# Designing a minibinder for urease subunit gamma

The target is the gamma subunit of urease, the enzyme that hydrolyzes urea. The site is a helical stretch near the start of its chain, together with the loop leading into it. The binder is a helical protein of 88 residues. All structures and binding effects described here are computed, and none has been measured.

Target sequence: MRLTPSDQEKLLLSVAGMVARDRLARGVRLNHPEAVALLATWVLERARDGDASVEQLMDDGRRVLTREQLMDGIPELLDEVQVEATFPDGRKLVTLHHPVA

Starting design: HHLSEEEREKEEMLEFLKKMAAALKLMMGYVRRREDRKSKEARNLLRSLSNLLKAVEEAKKEPNEDEVEEAYEAFQKLLDAFKKILQQ

The two are predicted to dock like this:
């Protein structure tokens, strides 16, 4: 089995995303790295599912996290989250602009 | 001065082993912080993660394709076990 460089980078991100989701599920407000990991892995999973376009993910991404799920000040630090994701038809860049209202 | 194909492949394997080790450490650290950290399942997972981390650190000394492949297969099984603990 061989992995691409992108797959290698995603090993750690995948674990970080799982941790962030578990902390959120247990009622812990997320810090900046946790929020980024959760959003980035959300994009990666939706892209692999293949049922949404880049534009749809950019819109849907604004409804993944709320202010109440984040520590004070973190929403303002999340200006952009950029993720290169693999869709069924190729790799594409997804940019979440101001994903938390 | 020119790197051989073999030397380039070893550098790629080393980078992969380093990322795997970092991911294993992250999993171990988080399992230790969970409320169910003393369960049989969590203790077994921690032991397995620790054993794999030791094997990965040893493989970094002389990377080879067979050991990297074995480590990654073990890593994927432990990742599945980690996911199951999170779902409890």
């Amino acid at each position: 089995m061989r992995l691409t460089p992108s797959d290698q980078e995603k090993l750690l991100l995948s674990v970080a995303g799982m941790v962030a989701r578990d902390r959120l599920a247990r009622g812990v407000r997320l810090n900046h790295p946790e929020a980024v990991a959760l959003l980035a892995t959300w994009v990666l999973e939706r892209a692999r599912d293949g049922d949404a376009s880049v534009e749809q993910l950019m819109d849907d991404g604004r409804r993944v996290l709320t202010r109440e799920q984040l520590m004070d000040g973190i929403p303002e630090l999340l200006d952009e989250v950029q993720v290169e994701a693999t869709f069924p038809d190729g790799r594409k860049l997804v940019t979440l602009h101001h994903p938390v209202a | 001065h020119h790197l051989s194909e073999e030397e380039r492949e070893k550098e790629e394997m080393l980078e992969f082993l380093k990322k795997m080790a970092a991911a294993l450490k992250l999993m171990m650290g988080y399992v230790r912080r969970r409320e169910d950290r003393k369960s049989k399942e969590a203790r077994n997972l921690l032991r397995s993660l620790s054993n794999l981390l030791k094997a990965v650190e040893e493989a970094k000394k002389e990377p080879n394709e067979d050991e990297v492949e074995e480590a990654y297969e073990a890593f994927q099984k432990l990742l599945d076990a980690f996911k199951k603990i999170l779902q409890q």

On the target, M1, R2 and L3 form the loop, and Q8 and E9 follow in the helix. The target's L11, L12, V15, A16, M18 and V19 make a nonpolar strip that ends at the charged D22, R23 and R26. The binder lays its helices 1 and 3 along this strip. Each mutant is made from the best design so far and compared with it. Edits always refer to the binder.

## The two ends of the site

Here is the call for Y30H with K83R: predicted binding is up. Like the tyrosine before it, the binder's H30 in helix 1 rests against the target's V19, D22 and R23 and hydrogen-bonds to D22. In helix 3, arginine lies against target M18, as lysine did. The smaller ring may fit this polar end better, but the contacts neither explain the gain nor say which edit supplies it. Both edits are carried forward.

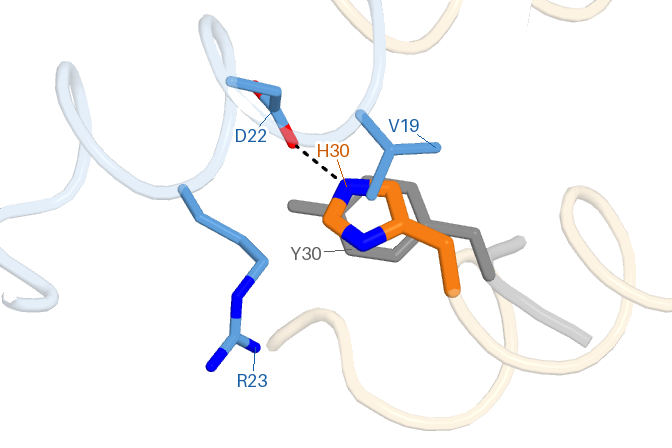
Y30H beside target V19, D22 and R23, with the old side chain gray, the new one orange and target residues blue. Only one of the repeated predictions is pictured each time, with dashes for its possible hydrogen bonds; the text goes by what most predictions agree on, which may be fewer bonds.

The predicted binding call for E65S with F75Y is no change. Serine at position 65 in helix 3 gives up the glutamate's contact with target M1, including a hydrogen bond to its backbone. Tyrosine at 75 keeps the ring against target L11. Elsewhere, binder Y72 reaches target L3, while binder A23 slips off target V15. The bond to M1 appears dispensable, and neither edit is kept.

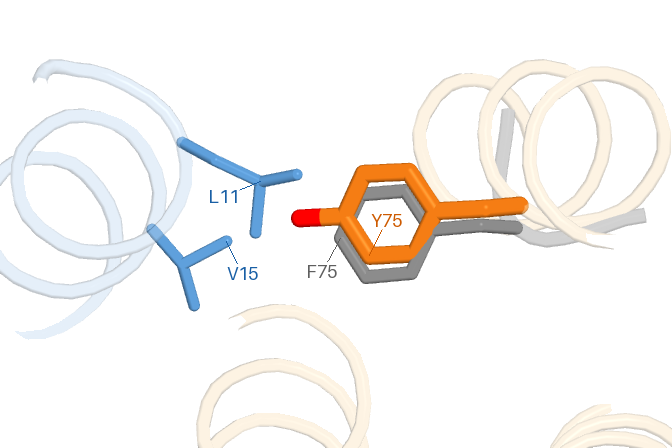
F75Y with target L11 and V15.

A quick pass on H30R with E65G: the pair is predicted to hurt binding badly. Arginine at 30 forms a salt bridge with target D22, but abandons the histidine's fit against target V19 and R23 and brings positive charge near target R26. The binder's R34, in the loop after helix 1, loses its own bridge to D22. Glycine at 65 lets go of target M1 and may loosen helix 3. Since losing M1 was tolerated with serine, H30R is the likelier cause: a new salt bridge may add little if it displaces another. The mutant is discarded.

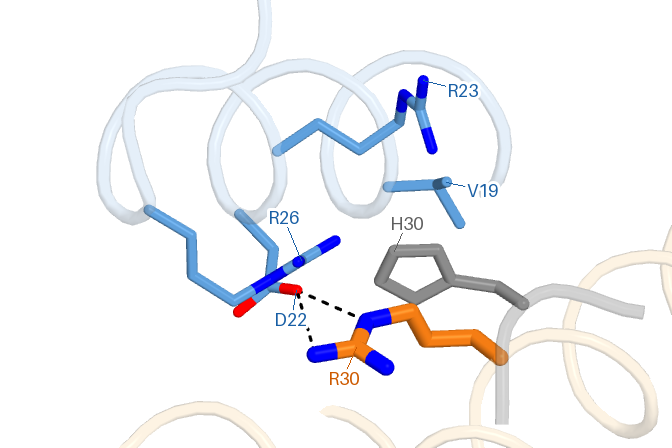
H30R among target V19, D22, R23 and R26.

Against the best design so far, E15R, L26V, R33N and E35R together are predicted to be weaker. In helix 1, the shorter valine at 26 still meets target V15 but no longer reaches A16. Arginine at 15 loses a faint contact with target Q8, and asparagine at 33 removes a repulsion with target R23. In the loop, arginine at 35 creates a new repulsion with target R26. Thinner packing and this charge clash could outweigh the relief at 33, as well as new contacts from binder E69 and Y72 to the target's loop. None of the edits is kept.

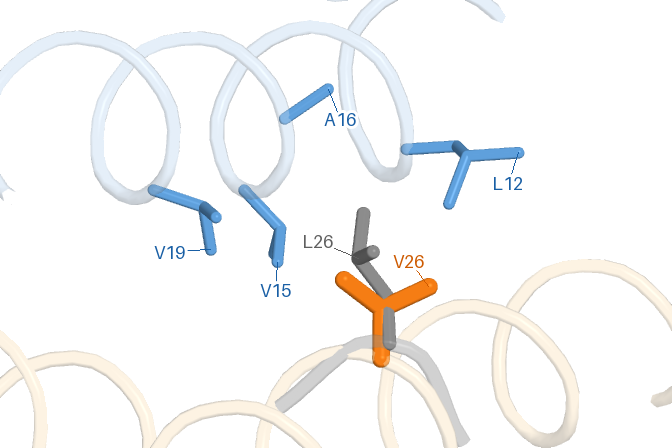
L26V with target L12, V15, A16 and V19.

## The flanks of the nonpolar strip

Here is the call for K19M, F75M, L79F and R83A: predicted binding is down. Methionine at 19 in helix 1 stays against target Q8, and methionine at 75 stays against target L11, though without a rigid ring. In helix 3, phenylalanine at 79 spreads from target M18 onto S14 and V15, while alanine at 83 only grazes M18. Losing the ring at 75 or the long side chain at 83 may be costly, but the edits cannot be separated. Wider contact at 79 does not rescue the mutant, which is dropped.

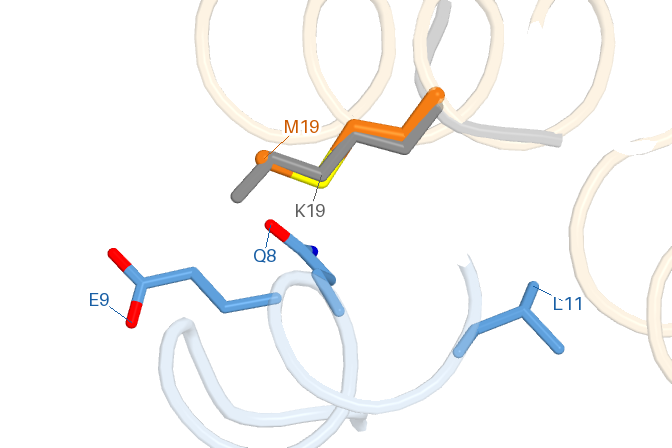
K19M near target Q8, E9 and L11.

The predicted binding call for K19V with D80A is no change. Valine at 19 keeps the contact with target Q8 and adds L11, but binder A23 draws away from target L12 and V15, so the shifts may cancel. Position 80 in helix 3 has no lasting contact with the target as either residue. The best design so far stands.

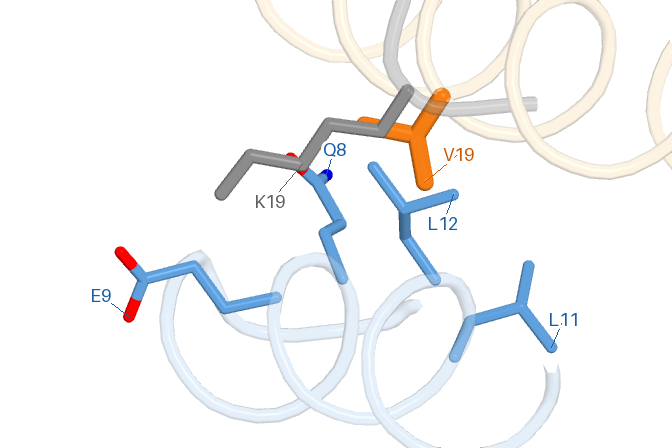
K19V with target Q8, E9, L11 and L12.

A quick pass on K38D with E69K: the pair looks binding-neutral in the prediction. Loop position 38 stays clear of the target with either charge. In helix 3, lysine at 69 only brushes target M1, which the glutamate lay against. Both reversals are peripheral, which probably explains their lack of effect, and neither is kept.

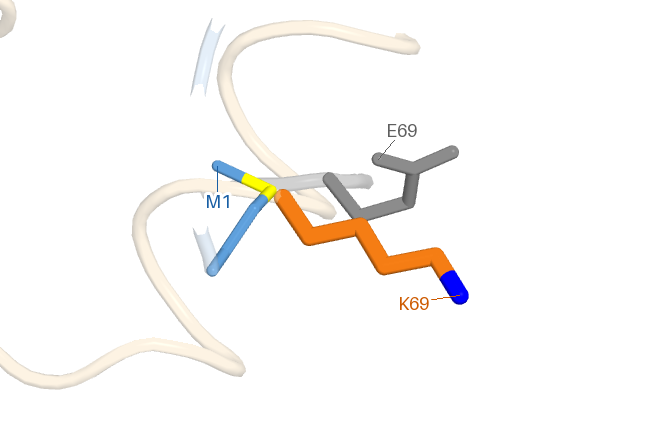
E69K beside target M1.

Against the best design so far, E15K, K19N, R33E and L79K together are predicted to be stronger. Glutamate at 33 turns the repulsion with target R23 into a salt bridge. Lysine at 79 keeps the leucine's contact with target M18, adds V15 and hydrogen-bonds to S14. Lysine suits such a border, since its carbon chain can cover nonpolar surface while its tip finds a polar partner. Position 15 still only skims target Q8, and asparagine at 19 trades a firm contact with Q8 for light ones with target Q8, L11 and L12. The edits at 33 and 79 offer the most plausible explanation, though neither is tested alone. All four are carried forward.

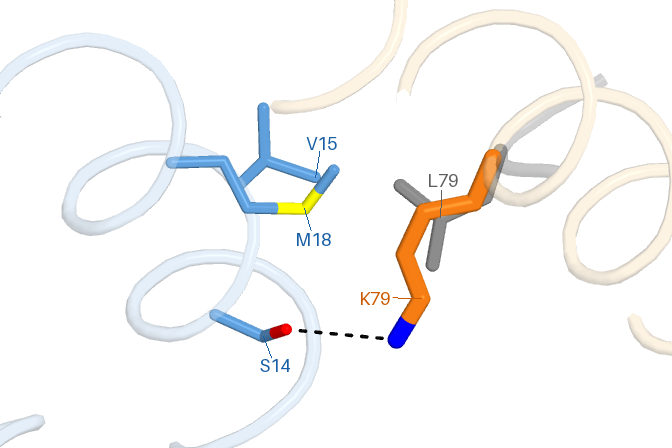
L79K with target S14, V15 and M18.

Here is the call for E65Q with F75Y: predicted binding is flat. Position 65 is in slight contact with target M1 before and after. Tyrosine at 75 stays against target L11 and now hydrogen-bonds to its backbone, while binder E69 bonds to the backbone of target M1. Such bonds may only repay the cost of taking polar groups out of water. Position 75 again seems to accept either ring, and the edits are left behind.

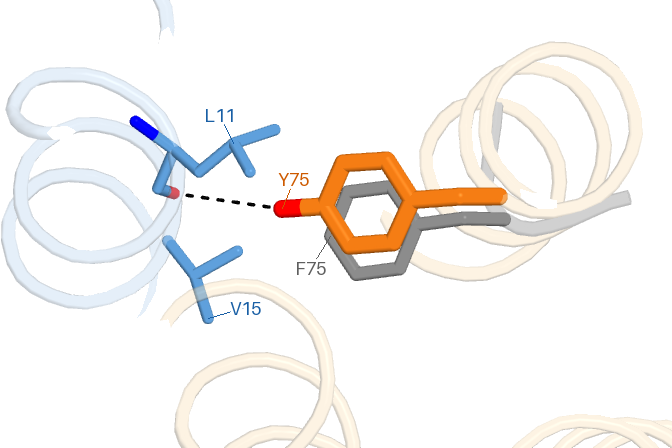
F75Y beside target L11 and V15.

## The center of the interface and its rim

The predicted binding call for M20E with M27I is a large loss. In the best design so far, these helix 1 methionines cover target L11 and V15, respectively. The mutant cannot be placed reliably on the target, so its contacts are unknown. Glutamate would put a charge against nonpolar surface, and branched isoleucine may not follow methionine's flexible path. Either could be responsible, and both are rejected.

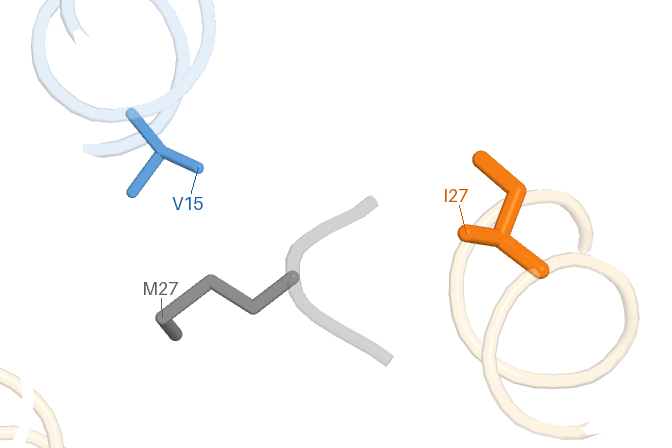
M27I with target V15, the mutant laid onto the earlier design's pose.

A quick pass on E12K with E69D: no effect on binding is predicted. Position 12 in helix 1 goes from a backbone hydrogen bond with target Q8 to a glancing contact. Aspartate at 69 settles more closely against target M1 than glutamate did. These changes at the rim seem either minor or offsetting, and neither is kept.

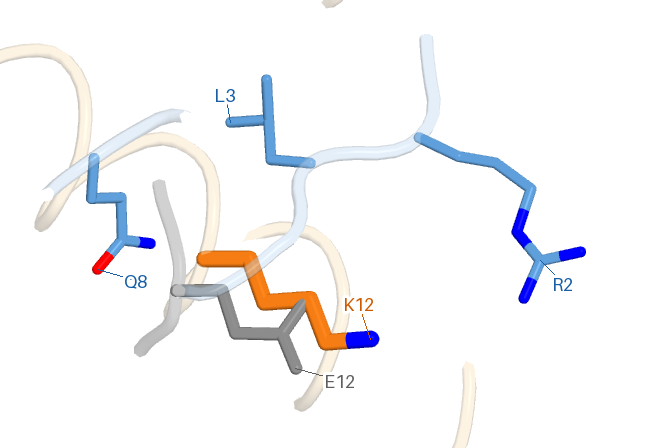
E12K near target R2, L3 and Q8.

Against the best design so far, E33Q, R34Q, F75I and L86V together are predicted to be weaker. The glutamines give up the salt bridges to target R23 and D22. Position 34 retains a hydrogen bond to D22 and sheds its repulsion with target R26. Isoleucine at 75 still meets target L11, but valine at 86, near the end of helix 3, loses target M18 and touches only D22. Binder F16 shifts off target L11 toward D7, binder E12 loses its bond to target Q8, and binder M13 and E65 gain contact with target M1. Lost charge pairing and thinner cover of the strip are both credible causes. The mutant is set aside.

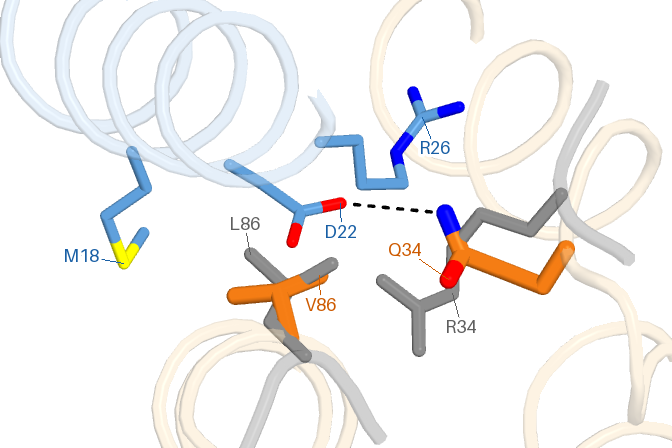
R34Q and L86V with target M18, D22 and R26.

Here is the call for E12R with K38F: predicted binding is flat. Arginine at 12 loses the backbone hydrogen bond with target Q8, and position 38 remains away from the target even as a large aromatic residue. As with lysine at 12, the bond seems to count for little. The best design so far is unchanged.

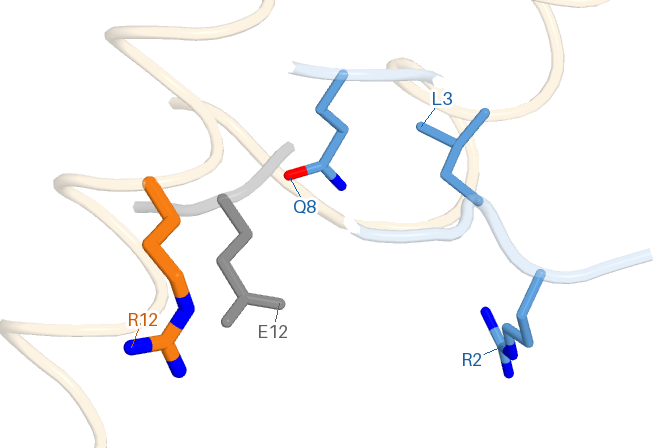
E12R near target R2, L3 and Q8.

## The surface around the target's V15 and M18

The predicted binding call for A23Y, L26F, R34K and E69M together is a large loss. Before the edits, binder A23 nestles against target L12 and V15, and binder L26 against target V15, A16 and V19. Binder R34 pairs with target D22, while binder E69 hardly reaches target M1. The model finds no dependable arrangement for the mutant. Two bulky rings where the helices meet closely could force them apart, though this is an inference. No edit is kept.

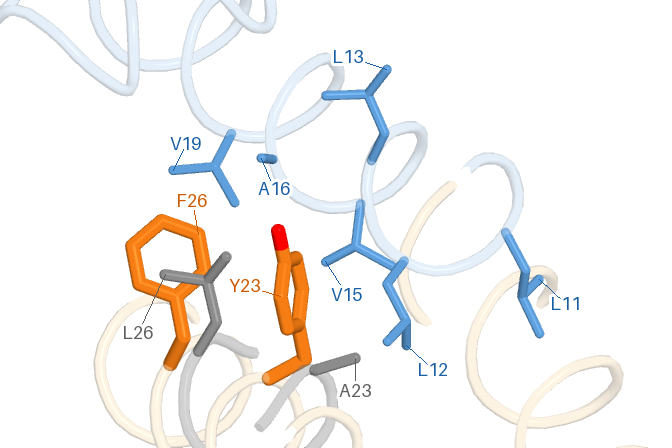
A23Y and L26F with target L11, L12, L13, V15, A16 and V19.

A quick pass on M20H with M27I: the pair is predicted to hurt binding severely. The methionines that covered target L11 and V15 are again replaced, and again the binder's position is uncertain. Histidine need not be charged, so charge at 20 is unlikely to be the whole explanation. M27I is common to both mutants, but each also puts a polar residue at 20, so the blame cannot be assigned. Both methionines stay.

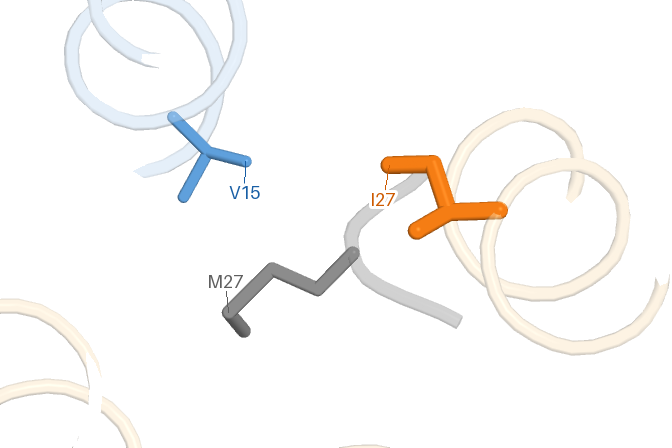
M27I and target V15, with the mutant superimposed on the earlier design's pose.

Against the best design so far, E9Q, M27F, R34K and E35I together are predicted to be much weaker. Glutamine at 9 in helix 1 loses the salt bridge to target R2, and isoleucine at 35 loses a slight contact with target R26. Lysine at 34 preserves both the bridge to target D22 and the repulsion with R26. Phenylalanine at 27 reaches target M18 as well as V15, and binder F75 gains V15 too. However, binder A22, A23 and F82 lose target L12, V15 and V19, respectively. The ring may act as a wedge, and the lost bridge may add to the damage. The mutant is discarded.

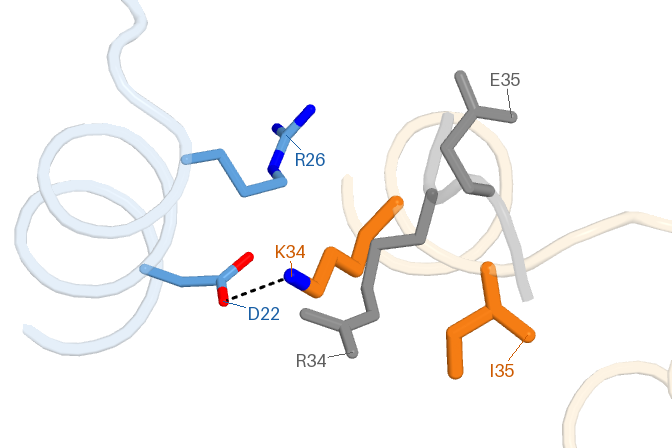
R34K and E35I with target D22 and R26.

Here is the call for Y72L, F75V, F82H and L86A: predicted binding is sharply down. In helix 3, the original Y72 and F75 cover target L11, F82 covers target M18 and V19, and L86 lies against target M18 and D22. Each replacement is smaller or more polar, and no trustworthy complex emerges. Stripping so much nonpolar surface probably undermines the interface, and perhaps the binder's own fold. These edits are not kept.

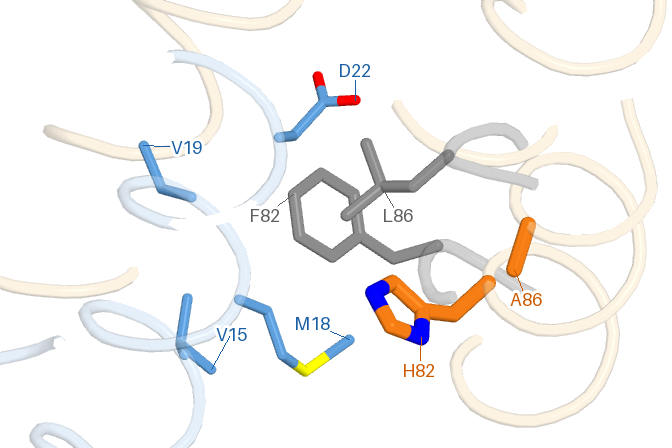
F82H and L86A with target V15, M18, V19 and D22, the mutant laid onto the earlier design's pose.

## What the target asks of a binder

The best design overall carries Y30H and K83R, followed by E15K, K19N, R33E and L79K. It is predicted to bind far better than the starting design, and its interface is modelled with confidence.

Final design: HHLSEEEREKEEMLKFLKNMAAALKLMMGHVREREDRKSKEARNLLRSLSNLLKAVEEAKKEPNEDEVEEAYEAFQKLKDAFRKILQQ

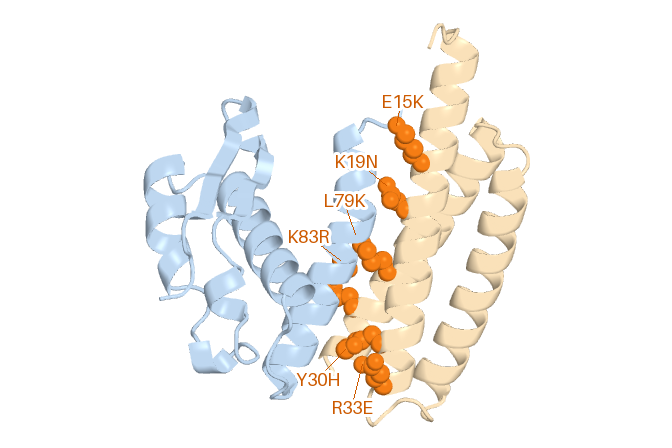
The whole final complex, with the target pale blue, the binder pale orange and side chains that differ from the start as orange spheres.

The predictions favor close, nonpolar cover of the target's strip from L11 to V19. In binder helix 1, that means F16, flexible methionines at 20 and 27, small alanines at 22 and 23, and leucine at 26. In helix 3, it means aromatic rings at 72, 75 and 82, leucine at 86, and a long side chain such as arginine at 83. Because the edits came in groups, these preferences are inferred and not individually established.

Around the strip, the predictions favor matched polar partners: binder H30 and R34 for target D22, binder E33 for target R23, binder K79 for target S14, and binder E9 for target R2. Binder positions 12, 19, 38, 65, 69 and 80 appear tolerant of the changes tried.

The predictions argue against bulky rings at binder positions 23, 26 and 27, and against replacing the methionines at 20 and 27 with polar and branched residues. They also disfavor shrinking the side chains that cover the strip, or adding positive charge near the target's R23 and R26.